The target is a PAS fold-3 domain-containing protein from Rhodothermus.

Target sequence: MPMEIIKPKSASSIRKRFQQQETLDPRLPMLLLNADSDIQHITPAARMLLEYPDRQPLDPCFFTHVHSRNLQQVWHDLAAMTRQRKQQASWLLRLRTGRGHWRWFQVRARNLLAEQGGILLLLQPLQQA

Starting nanobody, numbered sequentially along the chain: EVQLVESGGGLVQPGGSLTLSCAASGFSVSTAIMAWYRQAPGKKRELVAGISVRGSAFYMDSVKGRFTISRDNAKNSVYLQMNSLRAEDTAVYYCAAMPGIGRVGYLYWGQGTLVTVSS

The two are predicted to dock like this:
Amino acid sequence: MPMEIIKPKSASSIRKRFQQQETLDPRLPMLLLNADSDIQHITPAARMLLEYPDRQPLDPCFFTHVHSRNLQQVWHDLAAMTRQRKQQASWLLRLRTGRGHWRWFQVRARNLLAEQGGILLLLQPLQQA
Amino acid sequence: EVQLVESGGGLVQPGGSLTLSCAASGFSVSTAIMAWYRQAPGKKRELVAGISVRGSAFYMDSVKGRFTISRDNAKNSVYLQMNSLRAEDTAVYYCAAMPGIGRVGYLYWGQGTLVTVSS
């Protein structure tokens, strides 16, 4: 179930509205993190992939879901984004699901803290060939 | 002025325990993700443990189950309880902070505190 947790900055630009709509599309598997790396919004598609069905609580701290072998790089990149020294990252990492097992994802992060108050993560599960 | 001061390091035998402390000034530890790093001689500095603003802890595999990070907002301090210590835990341990936008003290650490695990 999507939540509205970041109020978009006031702007009349069609480009800004388009960017907002793309980043919050409930059909895309996305997480929105705040500057403390807490999950502020999770799209319905992301809930399905992470196996957190409607209303099942998840720890808002993103790092608790990241496999410890992936944790160092994710921590470093997110810290750099909060300092505005990095604008995007791409990780191949394991995320713990709501059923307690690890699943591989290609995760792309975009730093939208200045524009929209958050860091956007797009989750792409790895499929068997 | 942001400062992080680590203390509590020392010499300890394998299997022993030690508690590290990190006293913060210039900001409130309750507003930042706090972390411990360590660096062994000739090795890269690595994240050991962290604690979120909301109090959720996370750990590297090598220390999970043996180390516990905690925060005391009243003392503006962060702790690392280290149990079942091994020789490979020998390192200089650093406290670090990752506050949000507009805050000071990103990934800053002081001189660290040395932990030596040896017979």
């Amino acid at each position: 179930m999507p939540m509205e947790i970041i109020k978009p900055k006031s702007a009349s630009s069609i480009r800004k509205r388009f960017q907002q709509q793309e980043t919050l599309d409930p059909r895309l598997p996305m997480l929105l993190l705040n500057a403390d790396s807490d999950i502020q919004h999770i799209t319905p598609a992301a809930r399905m992939l992470l196996e957190y069905p409607d209303r099942q609580p998840l720890d808002p701290c993103f790092f608790t879901h990241v496999h410890s072998r992936n944790l160092q790089q994710v921590w470093h990149d997110l810290a750099a984004m909060t300092r505005q020294r990095k604008q995007q990252a791409s990780w191949l990492l394991r995320l713990r699901t709501g059923r307690g097992h690890w699943r591989w994802f290609q995760v792309r992060a975009r730093n939208l803290l200045a524009e929209q108050g958050g860091i956007l993560l797009l989750l792409q599960p790895l499929q068997q060939a | 002025e942001v400062q992080l001061v680590e203390s509590g390091g020392g010499l300890v035998q394998p299997g022993g325990s030690l508690t590290l402390s990190c006293a913060a000034s210039g900001f409130s530890v309750s507003t930042a993700i706090m972390a411990w790093y360590r660096q062994a001689p000739g090795k890269k500095r690595e994240l050991v443990a962290g604690i979120s603003v909301r109090g959720s802890a996370f750990y590297m595999d090598s220390v999970k189950g043996r180390f516990t990070i905690s925060r005391d907002n009243a003392k503006n301090s962060v702790y690392l309880q280290m149990n079942s210590l091994r020789a490979e835990d020998t390192a200089v341990y650093y406290c670090a902070a990752m506050p949000g936008i507009g805050r000071v003290g990103y990934l800053y650490w002081g001189q660290g505190t040395l932990v030596t695990v040896s017979s």

All structures and outcomes here are computed predictions, not laboratory measurements.

Q: With the starting nanobody as the reference, what does M98N in CDR3 do?

A: The calculation strongly disfavors it. M98 lies against target W75 and A79, whereas with asparagine the nanobody cannot be placed reliably. A short, polar amide is probably a poor replacement for methionine on this hydrophobic stretch of helix.

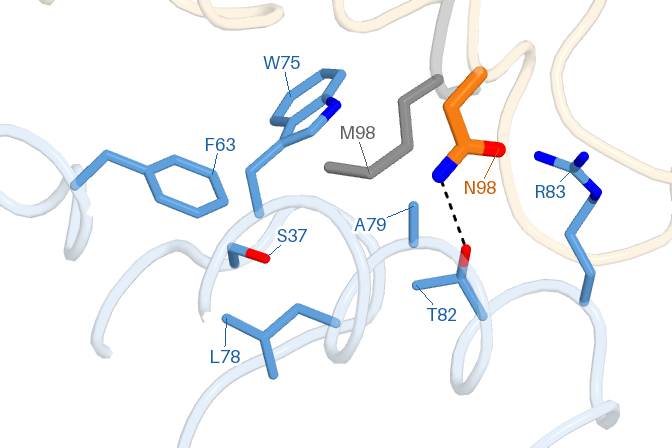
M98N is shown near target W75, A79 and R83, with the old side chain gray, the new one orange and target residues blue. These views use one predicted model apiece and draw its polar contacts as dashes; some don't hold up in repeat predictions, and the text doesn't count them.

Q: How does Y106K, also in CDR3, compare with the reference?

A: Predicted binding is about the same, and the substitution is not kept. Y106 only grazes target R83, and lysine finds no lasting partner, so this side chain seems to contribute little.

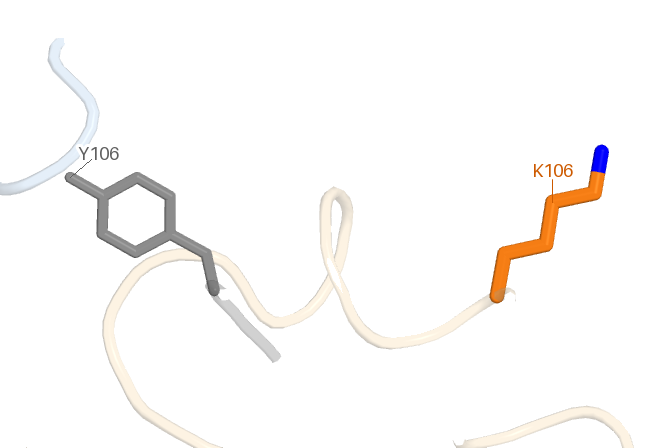
Y106K is shown with the old binder overlaid on the new pose and no target residue near enough to draw.

Q: What happens with S52V in CDR2?

A: This design is predicted to bind much more weakly. S52 sits against target C61, and valine leaves the binding mode uncertain. The site may be too tight for a branched side chain.

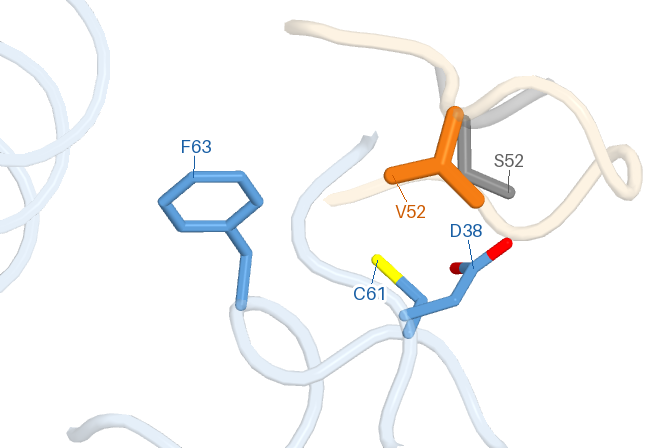
S52V is overlaid on the earlier pose beside target D38, C61 and F63.

Q: What about A35V/S52T, which changes the framework and CDR2 together?

A: The pair is heavily disfavored. In the reference, binder A35 touches target W75 and binder S52 touches target C61, but the new design has no dependable pose. Both substitutions add a branch where a small residue meets the target, so crowding is plausible at either.

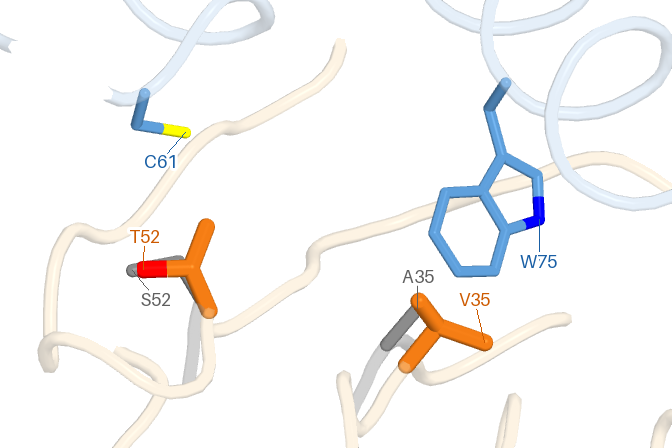
A35V/S52T is shown with target C61 and W75.

Q: How does reversing a CDR2 charge with R54E turn out?

A: Predicted binding is far weaker. R54 rests on target P60, and with glutamate no convincing complex emerges. Target D38 is nearby, so repulsion between acids is a likely cause.

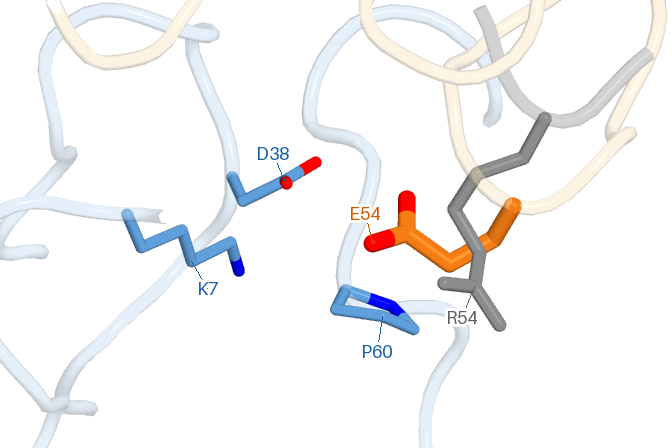
R54E is shown near target K7, D38 and P60.

Q: What is the effect of S56D/F58W in CDR2?

A: The calculation disfavors it by a wide margin. S56 hydrogen-bonds to target D59, while F58 nestles among target C61, F63, L71 and W75. The substituted nanobody has no reliable placement. Aspartate may repel D59 and tryptophan may overfill the hydrophobic site, but their effects cannot be separated.

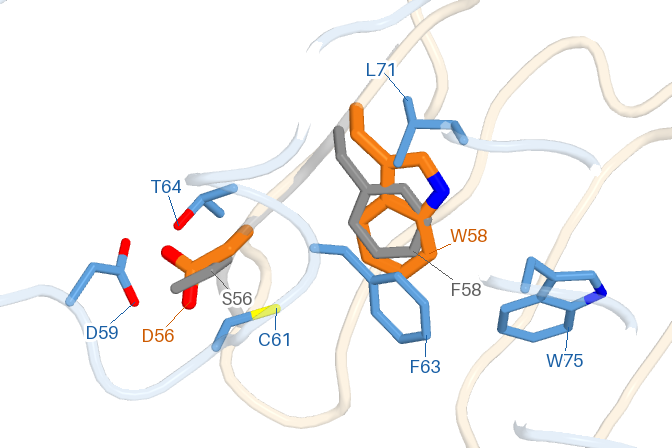
S56D/F58W is shown with target D59, C61, F63, L71 and W75.

Q: How does R54W, an aromatic substitution in CDR2, fare?

A: It is predicted to bind more weakly. Tryptophan keeps arginine's contact with target P60 and adds a hydrogen bond to target D38, so the contacts do not explain the decline. Its rigid bulk may be awkward here.

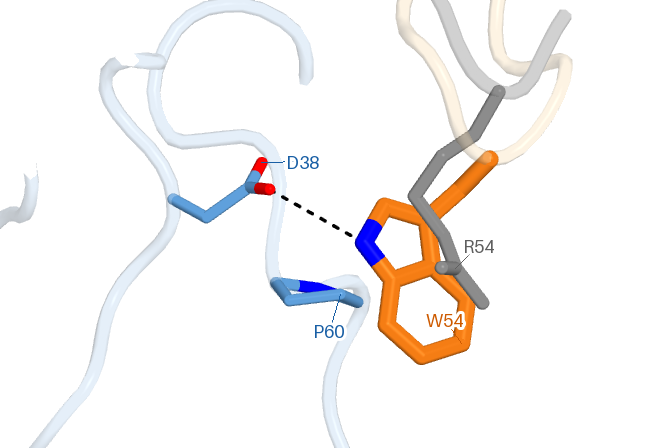
R54W is shown beside target D38 and P60.

Q: What follows from S52N/G100K, in CDR2 and CDR3?

A: This design is strongly disfavored. In the reference, S52 meets target C61 and G100 just brushes target A35 and D36; afterward, the pose is too uncertain to read. Crowding at position 52 would fit the earlier results, although lysine could also be responsible.

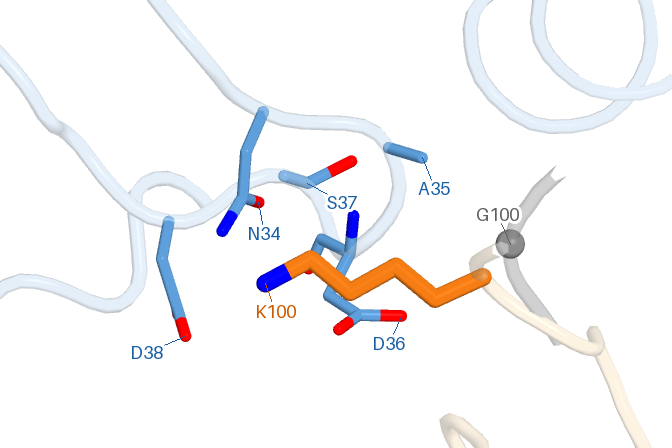
G100K is overlaid on the earlier pose near target A35, D36 and D38.

Q: What does the calculation make of F58E in CDR2?

A: It predicts much weaker binding. The phenylalanine ring contacts target C61, F63, L71 and W75, and glutamate yields no trustworthy pose. Losing the ring and placing a charge in this nonpolar patch are probably both costly.

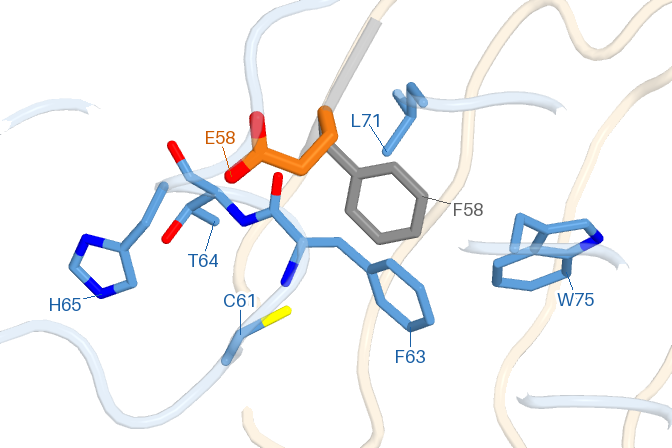
F58E is overlaid on the earlier pose among target C61, F63, L71 and W75.

Q: What happens with G100T in CDR3?

A: The design is predicted to bind much more tightly and becomes the reference. Where glycine hardly reaches the target, threonine rests against target A35 and hydrogen-bonds to target D36. The pose shifts as well: binder M60 meets target Q72, binder R103 hydrogen-bonds to the backbone of target A114, and binder G105 forms a backbone-to-backbone hydrogen bond with target T82. Threonine's methyl and hydroxyl groups appear to suit the adjacent alanine and aspartate, and replacing a flexible glycine may also steady CDR3.

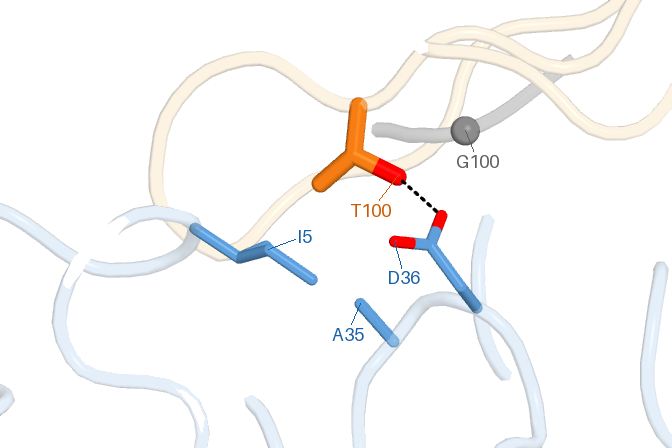
G100T is shown with target I5, A35 and D36.

Q: On this reference, how does I33R/G102F, in CDR1 and CDR3, perform?

A: It is heavily disfavored. Arginine keeps isoleucine's contacts with target D36 and W75, adding a salt bridge to D36 and a hydrogen bond to target S37. F102 only skims target I6, where glycine has no stable contact. However, the pose moves, and binder Y37, M60 and D61 lose their packing against target W75, L71 and R69, respectively. These framework losses may outweigh the new polar bonds, though neither substitution can be singled out.

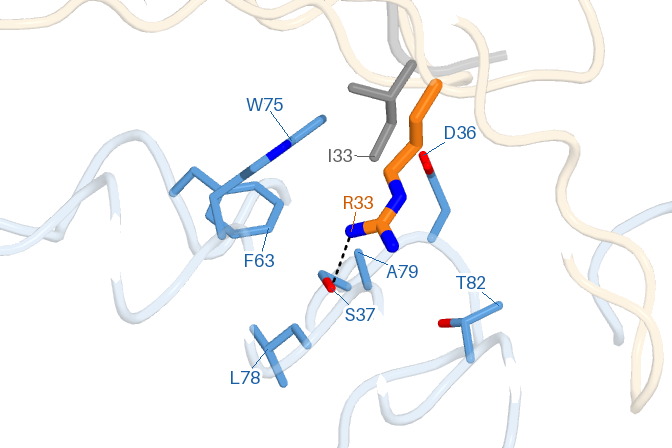
I33R is shown near target D36, S37 and W75.

Q: What does T100D in CDR3 do?

A: Predicted binding becomes far weaker. T100 touches target A35 and hydrogen-bonds to target D36, while aspartate gives no well-defined complex. A carboxylate cannot donate a hydrogen bond as threonine's hydroxyl can, and it probably repels D36.

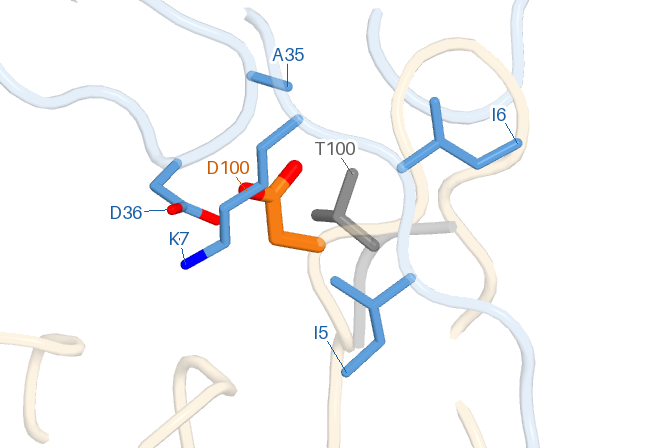
T100D is shown near target K7, A35 and D36.

Q: How does the CDR3 pair M98V/R103M compare?

A: The calculation strongly disfavors it. M98 touches target A79 in this reference, and valine also reaches target W75, T82 and R83. R103 lies against target L113 and A114 and hydrogen-bonds to the latter's backbone, whereas methionine merely grazes target M3. Elsewhere, binder L47 and T100 gain packing while binder Y37, S52 and D61 lose some. Releasing the arginine anchor is a plausible cause, but valine may share the blame.

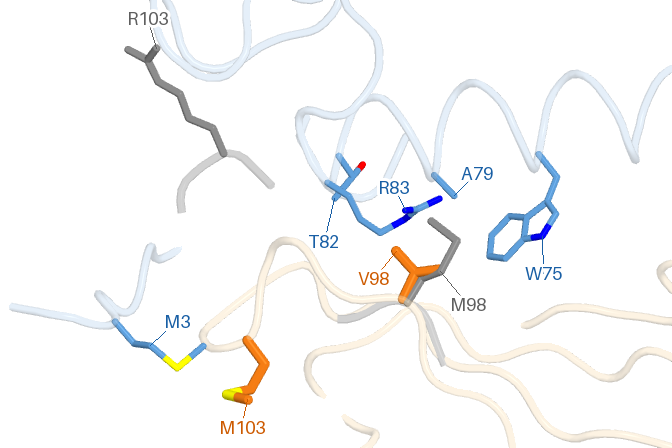
M98V/R103M is shown near target M3, W75, A79 and R83, with the old binder overlaid on the new pose.

Q: And what of M98L/P99E, also in CDR3?

A: This design is favored by the calculation, and both substitutions join G100T in the reference. Leucine keeps methionine's contact with target A79 and adds target W75 and R83, while neither residue at position 99 has a steady partner. Binder L47 gains packing against target Q72, and binder R103 gains a backbone hydrogen bond to target Q84. In exchange, binder A35 and Y37 lose packing against target W75, as does L47 against target L71. Leucine's hydrophobic fit along the helix may explain the gain, although E99 could act through loop shape.

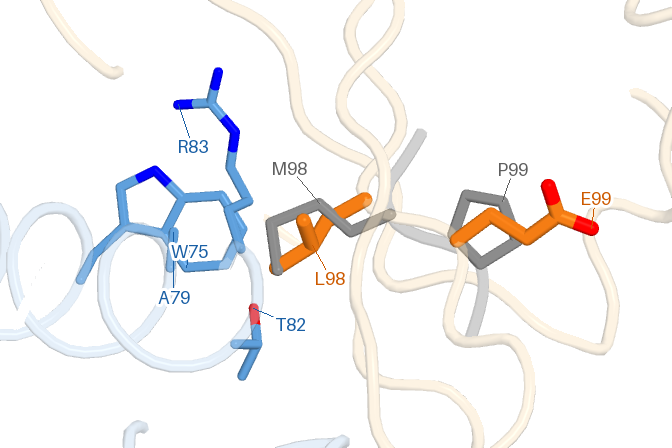
M98L/P99E is shown with target W75, A79, T82 and R83.

Q: What is the result of L98Q/I101S in the same loop?

A: It is predicted to bind much more weakly. Glutamine retains target A79 and hydrogen-bonds to target T82, but gives up leucine's contacts with target W75 and R83. The backbone hydrogen bond between binder R103 and target Q84 also disappears. Position 101 has no persistent contact before or after. The result fits a hydrophobic preference at 98, without excluding an indirect effect of serine.

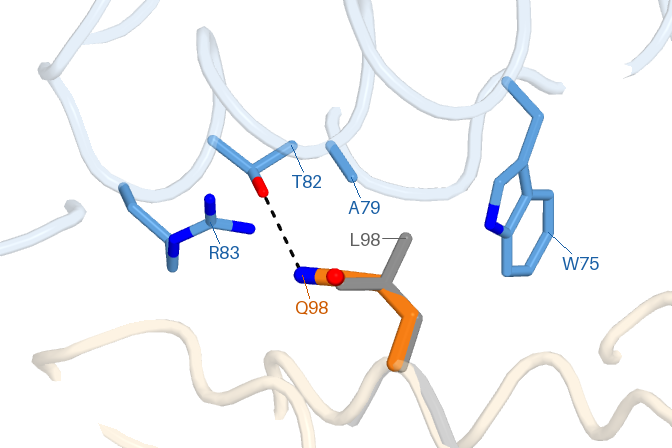
L98Q is shown near target W75, A79, T82 and R83, with the old binder overlaid on the new pose.

Q: How does V53L/F58M in CDR2 fare?

A: The pair is strongly disfavored. Position 53 still touches target D36, and position 58 still meets target C61, F63, L71 and W75, so the local contacts offer no explanation. Farther away, binder L98 loses target W75 and binder R103 loses its backbone hydrogen bond to target Q84. Either change in side-chain shape may disturb how CDR3 sits.

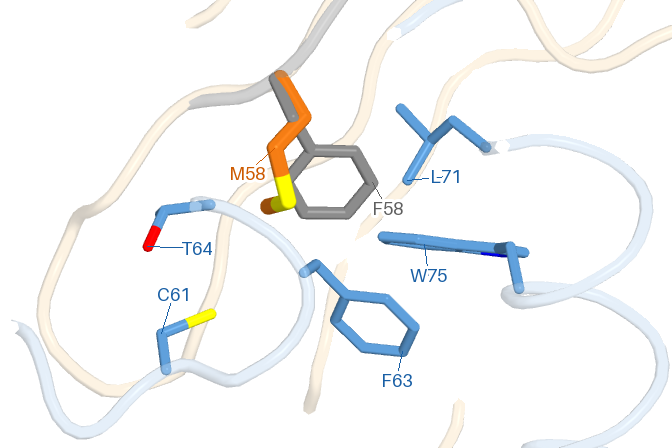
F58M is shown among target C61, F63, L71 and W75, with the old binder overlaid on the new pose.

Q: What does R54L in CDR2 do?

A: Predicted binding is essentially unchanged, and the reference stays. Here R54 forms a salt bridge with target D38 and lies against target P60. Leucine touches both without a charge, and binder R103 comes near the like-charged target R17. The salt bridge therefore seems dispensable, suggesting that the earlier penalties at 54 come from glutamate's charge and tryptophan's bulk.

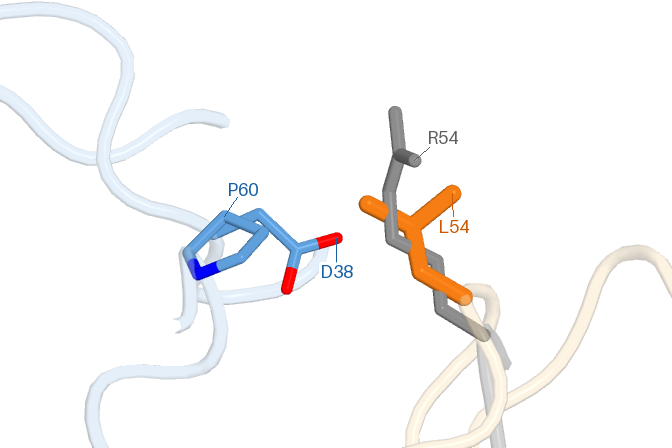
R54L is shown beside target D38 and P60.

The best design overall carries M98L/P99E/G100T and is predicted to bind much more tightly than the starting nanobody, with a confidently modelled interface.

Final sequence: EVQLVESGGGLVQPGGSLTLSCAASGFSVSTAIMAWYRQAPGKKRELVAGISVRGSAFYMDSVKGRFTISRDNAKNSVYLQMNSLRAEDTAVYYCAALETIGRVGYLYWGQGTLVTVSS

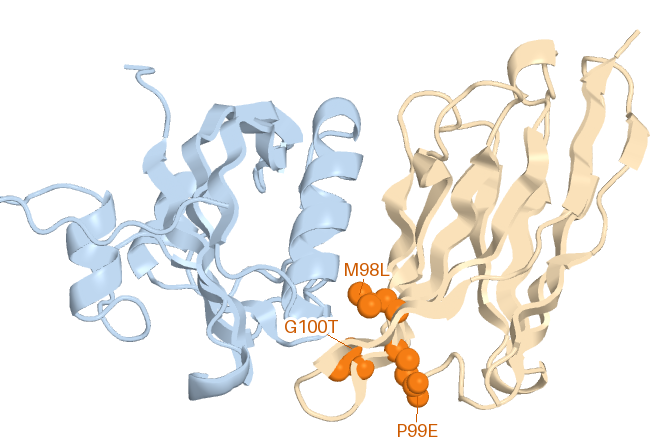
The final complex is shown with the target pale blue, the binder pale orange and the M98L/P99E/G100T side chains as orange spheres.

The predictions favor a binder that surrounds target W75 with hydrophobic side chains. Binder I33, L47, F58 and L98 all touch it, and binder Y37 supplies a hydrogen bond. Phenylalanine is the best-supported choice at 58, where it also covers target C61, F63 and L71. Leucine appears to suit 98, though it is favored only as tested, together with E99.

Around this core, the clearest gain comes from threonine at 100, a small, neutral hydrogen-bond donor facing target D36. The favored designs also keep a small serine at 52, S56 paired with target D59, D61 against target S68 and R69, and the hydrogen bonds from R103 and G105 to target A114, Q84 and T82. Binder position 54 tolerates leucine, and 106 tolerates lysine.

The predictions argue against acids facing the target's aspartates, as at binder 54 and 100, against polar replacements at 58 and 98, and against larger side chains at 52. They also give no reason to add a salt bridge or hydrogen bond at the expense of the packing around target W75.